# Editing a nanobody against a DNA ligase BRCT domain

The target is the BRCT domain of DNA ligase from Petrotoga mobilis.

Target sequence: KLEGPLKGLVICQTGALSKMTRQEFAEYVESKGGTFSENVTKKTNILVVGENPGSKLDKAQSYGITIMSEEEFFDKYGES

Starting nanobody, numbered sequentially along the chain: QVQLQESGGGLVQPGGSLRLSCAASGLTSSINIASWYRQAPGKERELVATTLFSIGYSQYADSVKGRFTISRDNAKNTVSLQMNSLKPEDTAVYYCNLRAFEGYPQYSYWGQGTQVTVSS

The predicted pose of the binder on its target:
Amino acid sequence: KLEGPLKGLVICQTGALSKMTRQEFAEYVESKGGTFSENVTKKTNILVVGENPGSKLDKAQSYGITIMSEEEFFDKYGES
Amino acid sequence: QVQLQESGGGLVQPGGSLRLSCAASGLTSSINIASWYRQAPGKERELVATTLFSIGYSQYADSVKGRFTISRDNAKNTVSLQMNSLKPEDTAVYYCNLRAFEGYPQYSYWGQGTQVTVSS
């Protein structure tokens, strides 16, 4: 695992992001030390929400998973 | 200390309307998600409505779509649930859930609940 601000975090995405494709986001997460997950599970730490989110949002809420918008995510974990 | 208080519950006839409010005090972080849940006697608590403020997205349980609307009162840091065309099946205790955002992990706050009874 690479070092970075996402070290130890499992990140999932729902909806379309404006900044990058899903593949690019997965690579971004891994490059910052995180783990990209295709599905929400109880091990997921953060669900990043883009436009037109799907059923992953419901699951994340039921599991108590941290939910943030794309803008909130990159504001917190993006590099300046 | 953050405290949430629901209000606006009560007894209403079928087809009537109620507006629930959830007021927060002591909150220093921005709320990024607000939700309403309900629990009828002998049933599991269920999600009724949720809204993600930063993207303007709202989601509703199928049983309430078109009848309920979640909204925010900008002036008072309150969240409301407008309930129209009420049915006996909507009878439940309604709970407000607010999620504050300062990053991971995210803190969640619950109210004590307000009773809604829909009966002739």

Every structure here is modelled, and every verdict on binding is a prediction drawn from that model rather than a measurement.

## CDR3 and the target's patch around L9

Step 1 changes Y to F at position 104 of the binder, and the predicted effect on binding is unfavorable. In CDR3, Y104 rests against the target's L9, N45, I46 and T66 and hydrogen bonds to N45. Phenylalanine keeps the ring but lacks the hydroxyl. It loses the N45 bond and the T66 contact, while its backbone gains a bond to target Y77. Nearby, the backbone of binder E102 lets go of target K76. The losses seem to outweigh the gain, and the starting design stays.

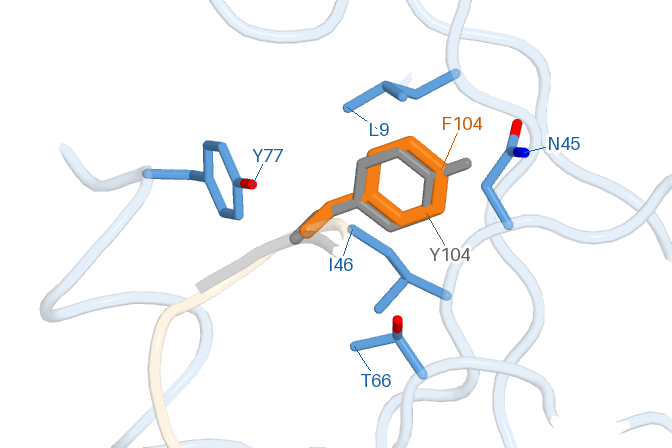
Y to F at position 104, with the old side chain gray, the new one orange, and target L9, N45, I46, T66 and Y77 blue. Here and below, any dashes link polar atoms that lie close in one sampled model; a bond that most other predictions lack is treated as absent in the text.

## CDR1 and the target's I67

Step 2 introduces I to L at position 33 and S to T at position 58, and modelled binding holds about steady. In CDR1, I33 lies against target I67, and leucine keeps that contact while also reaching target Q61. Position 58, in CDR2, makes no lasting contact with either side chain. Elsewhere, binder L52 loses target L57, and binder Q59 loses its hydrogen bond to target D58. Gains and losses may roughly cancel, and neither edit is kept.

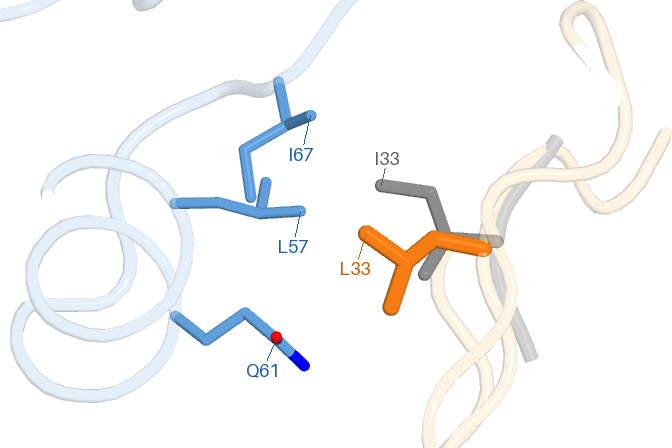
I to L at position 33, beside target L57, Q61 and I67.

In step 3 the edit is I to R at position 33, and predicted binding worsens sharply. The variant cannot be placed reliably on the target, so there are no new contacts to read. Isoleucine and leucine both offer target I67 a compact nonpolar surface, which suggests that arginine is too long or too costly to bury with its charge. I33 stays.

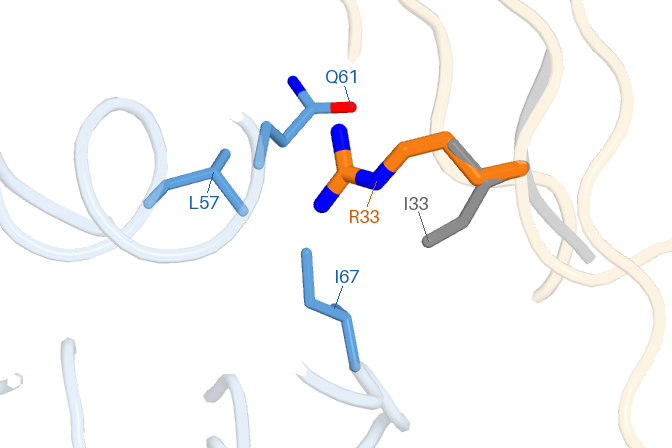
I to R at position 33, laid onto the earlier design's pose near target L57, Q61 and I67.

## Polar and aromatic contacts across the loops

Step 4 pairs S to D at position 35 with Y to F at position 104, and the expected affinity falls far below that of the best design so far. S35, in CDR1, hydrogen bonds to target Q61, but the variant has no dependable bound structure. Since F104 alone still gives a defined complex in step 1, the further damage points to aspartate. It plausibly brings an unpaired charge to a spot suited to a small neutral hydroxyl. Both edits are dropped.

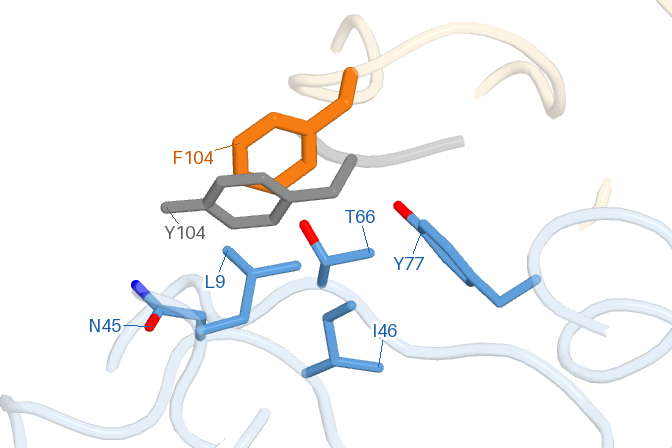
Y to F at position 104, overlaid on the earlier pose with target L9, N45, I46, T66 and Y77.

Step 5 makes Y to D at position 57 and P to L at position 105, and the prediction is, in short, much worse. The binder's Y57, in CDR2, covers the target's P53 and L57, while P105 in CDR3 only grazes target T66. No convincing complex emerges afterward. Aspartate is a poor partner for nonpolar side chains, and losing proline may loosen CDR3, so either edit could be responsible. Neither is kept.

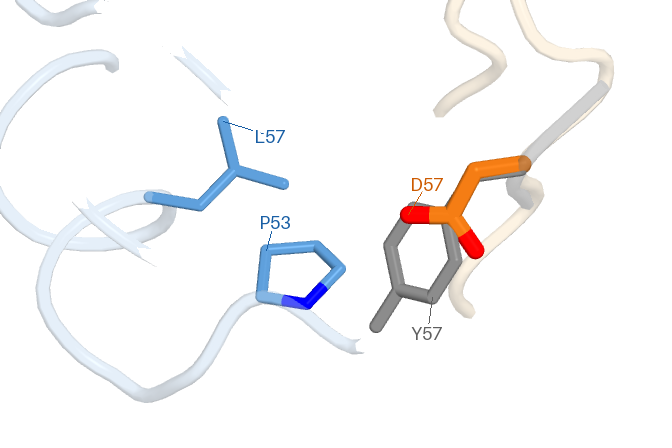
Y to D at position 57, laid onto the earlier pose beside target P53 and L57.

In step 6, what N to R at position 32 and Y to Q at position 104 do to predicted binding is weaken it greatly. N32, in CDR1, hydrogen bonds to the target's I67 backbone and to its E72. Arginine might seem a natural partner for that glutamate, but it may overshoot the spacing that asparagine fits. Glutamine meanwhile removes the ring lying on target L9 and I46. The variant's placement is too uncertain to test either idea, and it is set aside.

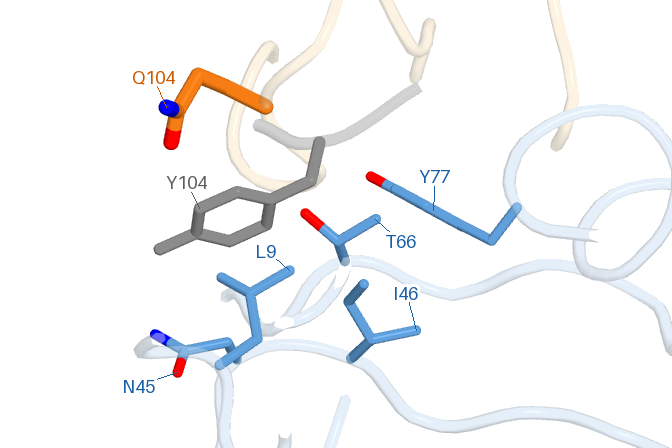
Y to Q at position 104, overlaid on the earlier pose with target L9, N45, I46, T66 and Y77.

Step 7 combines R to Y at position 99 with Y to N at position 104, and the computed effect is strongly unfavorable. R99, in CDR3, hydrogen bonds to the backbone of target I65. A rigid tyrosine may be unable to reproduce that reach, and asparagine offers little to replace the ring at 104. With no trustworthy complex, these remain guesses, and both edits are discarded.

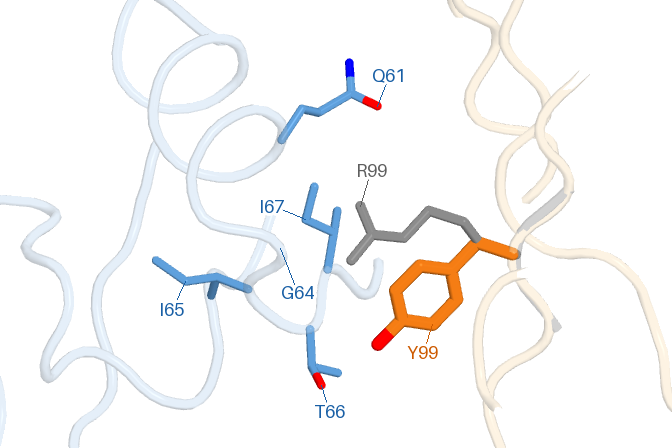
R to Y at position 99, laid onto the earlier pose near target Q61, G64, I65, T66 and I67.

When step 8 introduces S to Y at position 35, modelled binding declines steeply. Serine bonds to target Q61, whereas the tyrosine variant finds no settled position on the target. Both side chains carry a hydroxyl, but tyrosine holds it at the far end of a bulky ring, so crowding is the likely problem. The starting design remains the best so far.

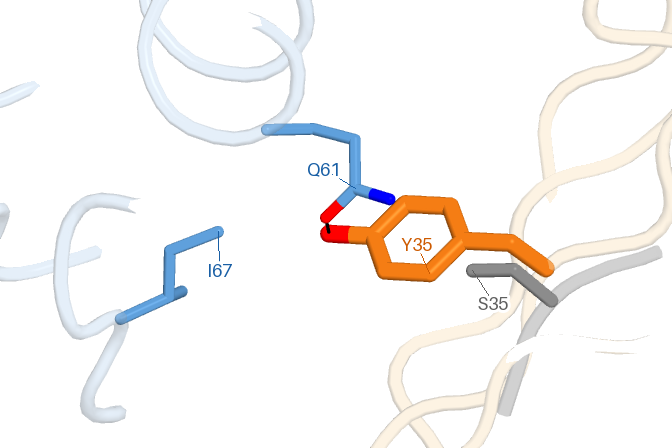
S to Y at position 35, beside target Q61 and I67.

## The surface around the target's I67, M68 and E72

Step 9 brings F to L at position 101 and Y to F at position 104, and predicted binding improves. In CDR3, L101 sits against target M68 and E72, just as F101 does. F104 lies on target L9, N45, I46 and T66 without the hydrogen bond to N45, and binder E102 again loses its backbone bond to target K76.

Because F104 alone is unfavorable in step 1, leucine appears to make the difference, at least alongside F104. Its smaller side chain may let the loop settle better, although the contacts do not really explain the gain. Both edits are carried forward.

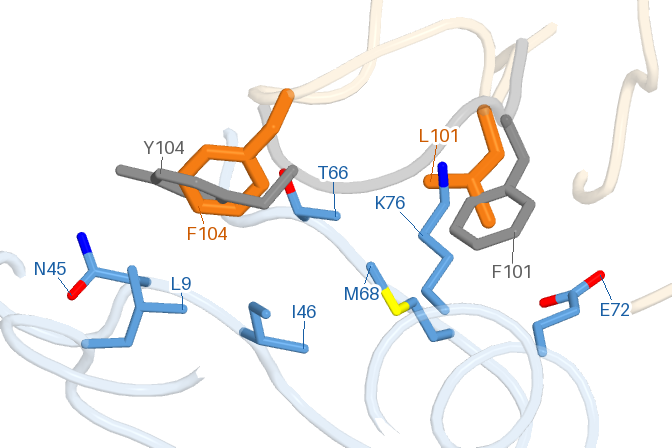
Y to F at position 104 and F to L at position 101, with target L9, N45, I46, T66, M68, E72 and K76.

Step 10 makes S to T at position 35 and L to Q at position 52, and the expected affinity trails far behind the best design so far. Going in, binder S35 only brushes target Q61, while L52 in CDR2 nestles against target V49 and L57. The edited binder has no reliable placement. Threonine's extra methyl could crowd position 35, or glutamine's polar amide could suit the nonpolar patch poorly. Neither edit is kept.

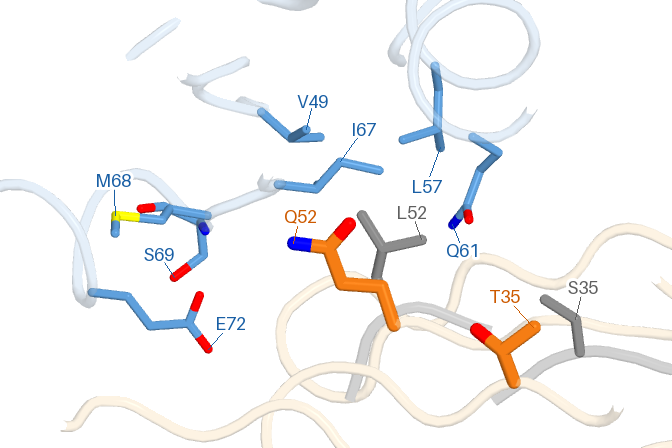
L to Q at position 52 and S to T at position 35, with target residues including V49, L57, Q61 and I67.

Step 11 changes R to F at position 99 and L to F at position 101, and the predicted verdict is much worse. Binder R99 bonds to the target's I65 backbone and L101 meets target M68 and E72, but no credible complex shows what replaces these contacts. This variant is the step 1 design plus F99, and that design does form a defined complex. The comparison implicates position 99, probably because phenylalanine's side chain cannot donate a hydrogen bond. R99 and L101 stay.

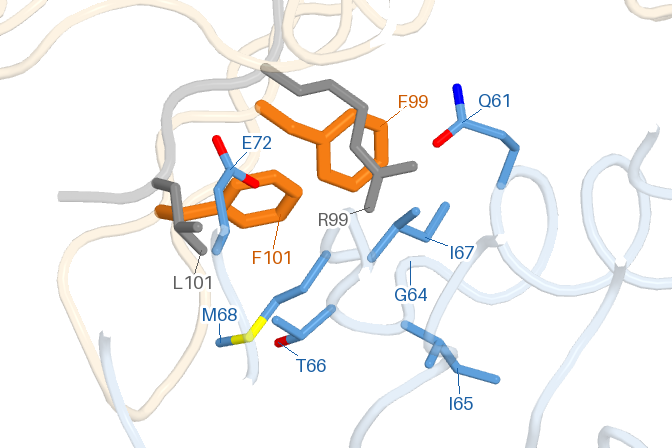
L to F at position 101 and R to F at position 99, with target residues including I65, T66, M68 and E72.

In step 12, N to D at position 32 and L to S at position 52 greatly weaken modelled binding. The variant's contacts cannot be read with confidence. Aspartate lacks the donor group that N32 can offer the target's I67 backbone and E72, and it may repel that glutamate. Serine would leave target V49 and L57 largely uncovered. Either could account for the result, and both are dropped.

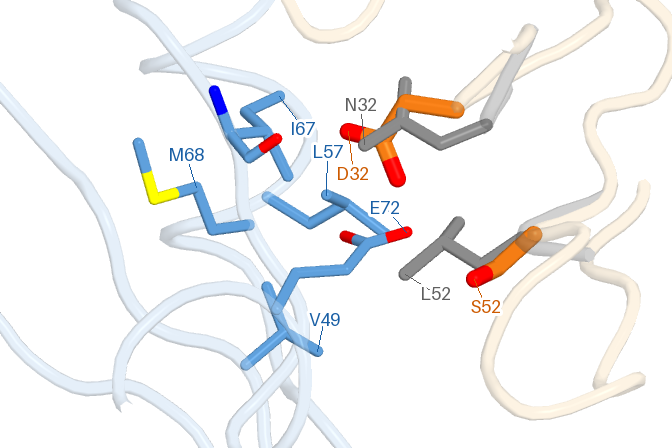
N to D at position 32 and L to S at position 52, overlaid on the earlier pose with target V49, L57, I67, M68 and E72.

## CDR2, from the target's P53 to its E71

Step 13 changes Y to H at position 57, and the predicted effect on binding is favorable. Tyrosine touches both P53 and L57 of the target, while histidine keeps only P53. Binder Q59, however, gains a hydrogen bond to the backbone of target G54. The smaller ring may let CDR2 approach this target loop while still giving P53 a flat face, which the aspartate of step 5 cannot offer. An edit's benefit may thus appear at a neighboring residue. H57 is carried forward.

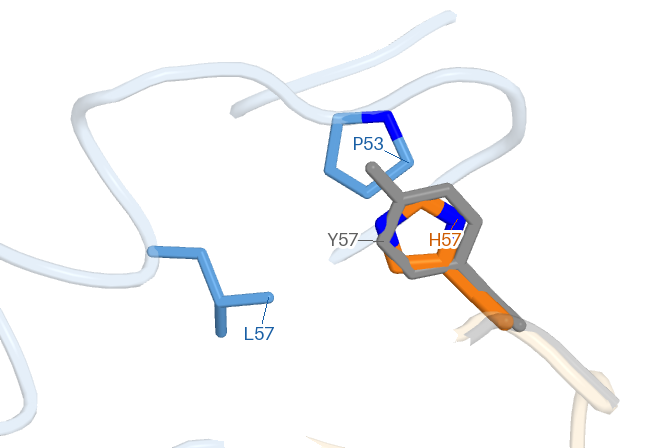
Y to H at position 57, beside target P53 and L57.

When step 14 introduces L to M at position 52 and S to Q at position 54, computed binding improves. M52 retains leucine's contacts with target V49 and L57 and extends to I67 and S69. Unlike the glutamine and serine tried there, methionine is nonpolar, and its flexible chain can follow the surface. Binder Q54 keeps serine's hydrogen bond to target S69, adds one to E71, and lies along S69, E71 and E72. Longer reach plausibly helps at both positions, but the credit cannot be divided. Both edits are kept.

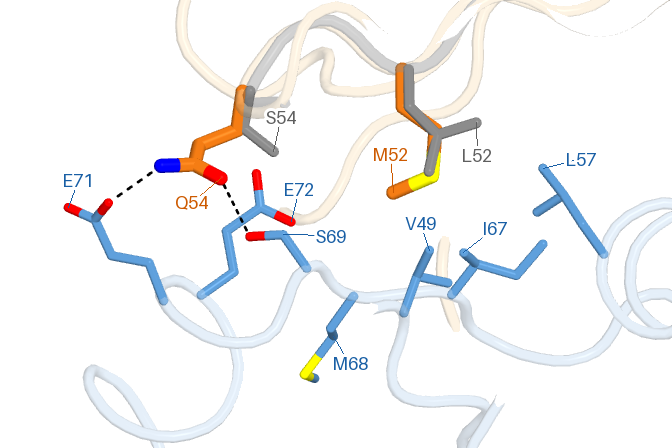
L to M at position 52 and S to Q at position 54, with target V49, L57, I67, M68, S69, E71 and E72.

## The target's Q61 to T66 and the adjoining patch

Step 15 concerns T to A at position 50 and P to N at position 105, and predicted binding worsens. T50, in CDR2, hydrogen bonds to target Q61, which alanine, lacking a hydroxyl, hardly reaches. Position 105 only skims target T66 before and after.

Binder F104 gains contact with target L6 and Y77 and a backbone bond to T66. But the binder's framework residue L47 leaves target D58, Q54 loses its bond to target S69, and Q59 loses its bond to the target's G54 backbone. The binder may be shifting toward CDR3 at the expense of CDR2, through either edit. Neither is kept.

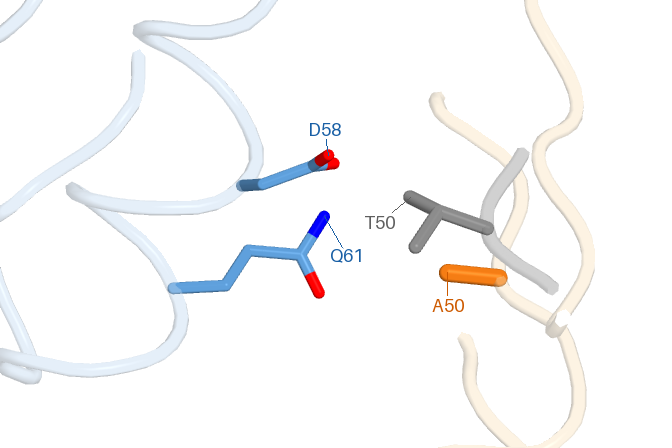
T to A at position 50, beside target D58 and Q61.

Step 16 makes R to K at position 99 and F to V at position 104, and the expected affinity lies far below that of the best design so far. No dependable complex results. Lysine keeps the charge but lacks the reach and flat donor group that arginine brings to the target's I65 backbone. Valine stays nonpolar but may be too small to span target L9, N45, I46 and T66. The two effects cannot be separated, and both edits are discarded.

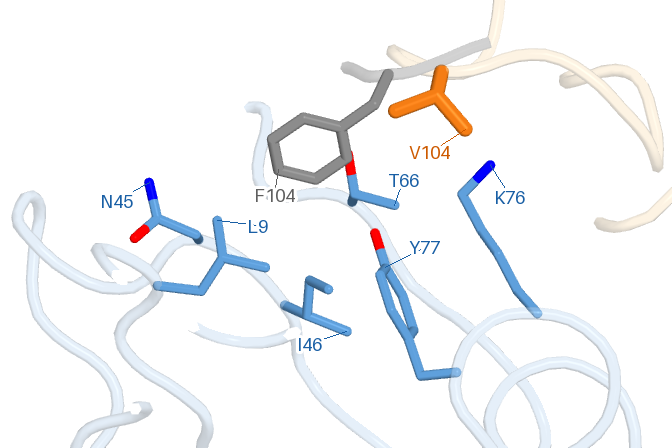
F to V at position 104, laid onto the earlier pose with target L9, N45, I46, T66, K76 and Y77.

## The whole interface

The best design overall comes from step 14 and is predicted to bind far better than the start, with a confidently modelled interface. It carries L to M at position 52, S to Q at position 54, Y to H at position 57, F to L at position 101 and Y to F at position 104.

Final nanobody: QVQLQESGGGLVQPGGSLRLSCAASGLTSSINIASWYRQAPGKERELVATTMFQIGHSQYADSVKGRFTISRDNAKNTVSLQMNSLKPEDTAVYYCNLRALEGFPQYSYWGQGTQVTVSS

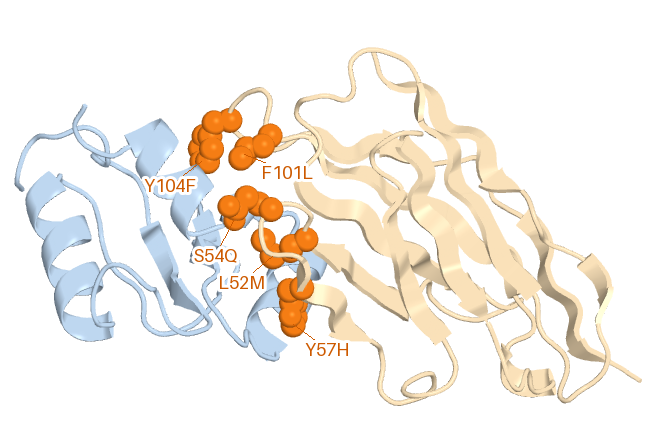
The final complex, with the target pale blue, the binder pale orange, and side chains that differ from the start as orange spheres.

The predictions favor a binder that covers the target's nonpolar patches with side chains of matching size. That means isoleucine or leucine at 33 for target I67, methionine at 52 for target V49 and L57, and a compact histidine ring at 57 for target P53. In CDR3, it means leucine at 101 for target M68, together with an aromatic ring at 104 for target L9 and I46.

They also favor well-placed hydrogen bonds. Binder N32, R99 and Q106 engage the target's stretch from I65 to I67, and the small hydroxyls of S35 and T50 meet target Q61. Binder Q54 reaches target S69 and E71, and Q59 reaches target G54 and D58.

The clearest things to avoid are arginine at 33, a bulky or acidic residue at 35, and phenylalanine in place of R99. The predictions also disfavor charged residues at 32, alanine at 50, polar residues at 52, aspartate at 57, and loss of the ring at 104 or the proline at 105, though those warnings rest on paired edits and are less certain.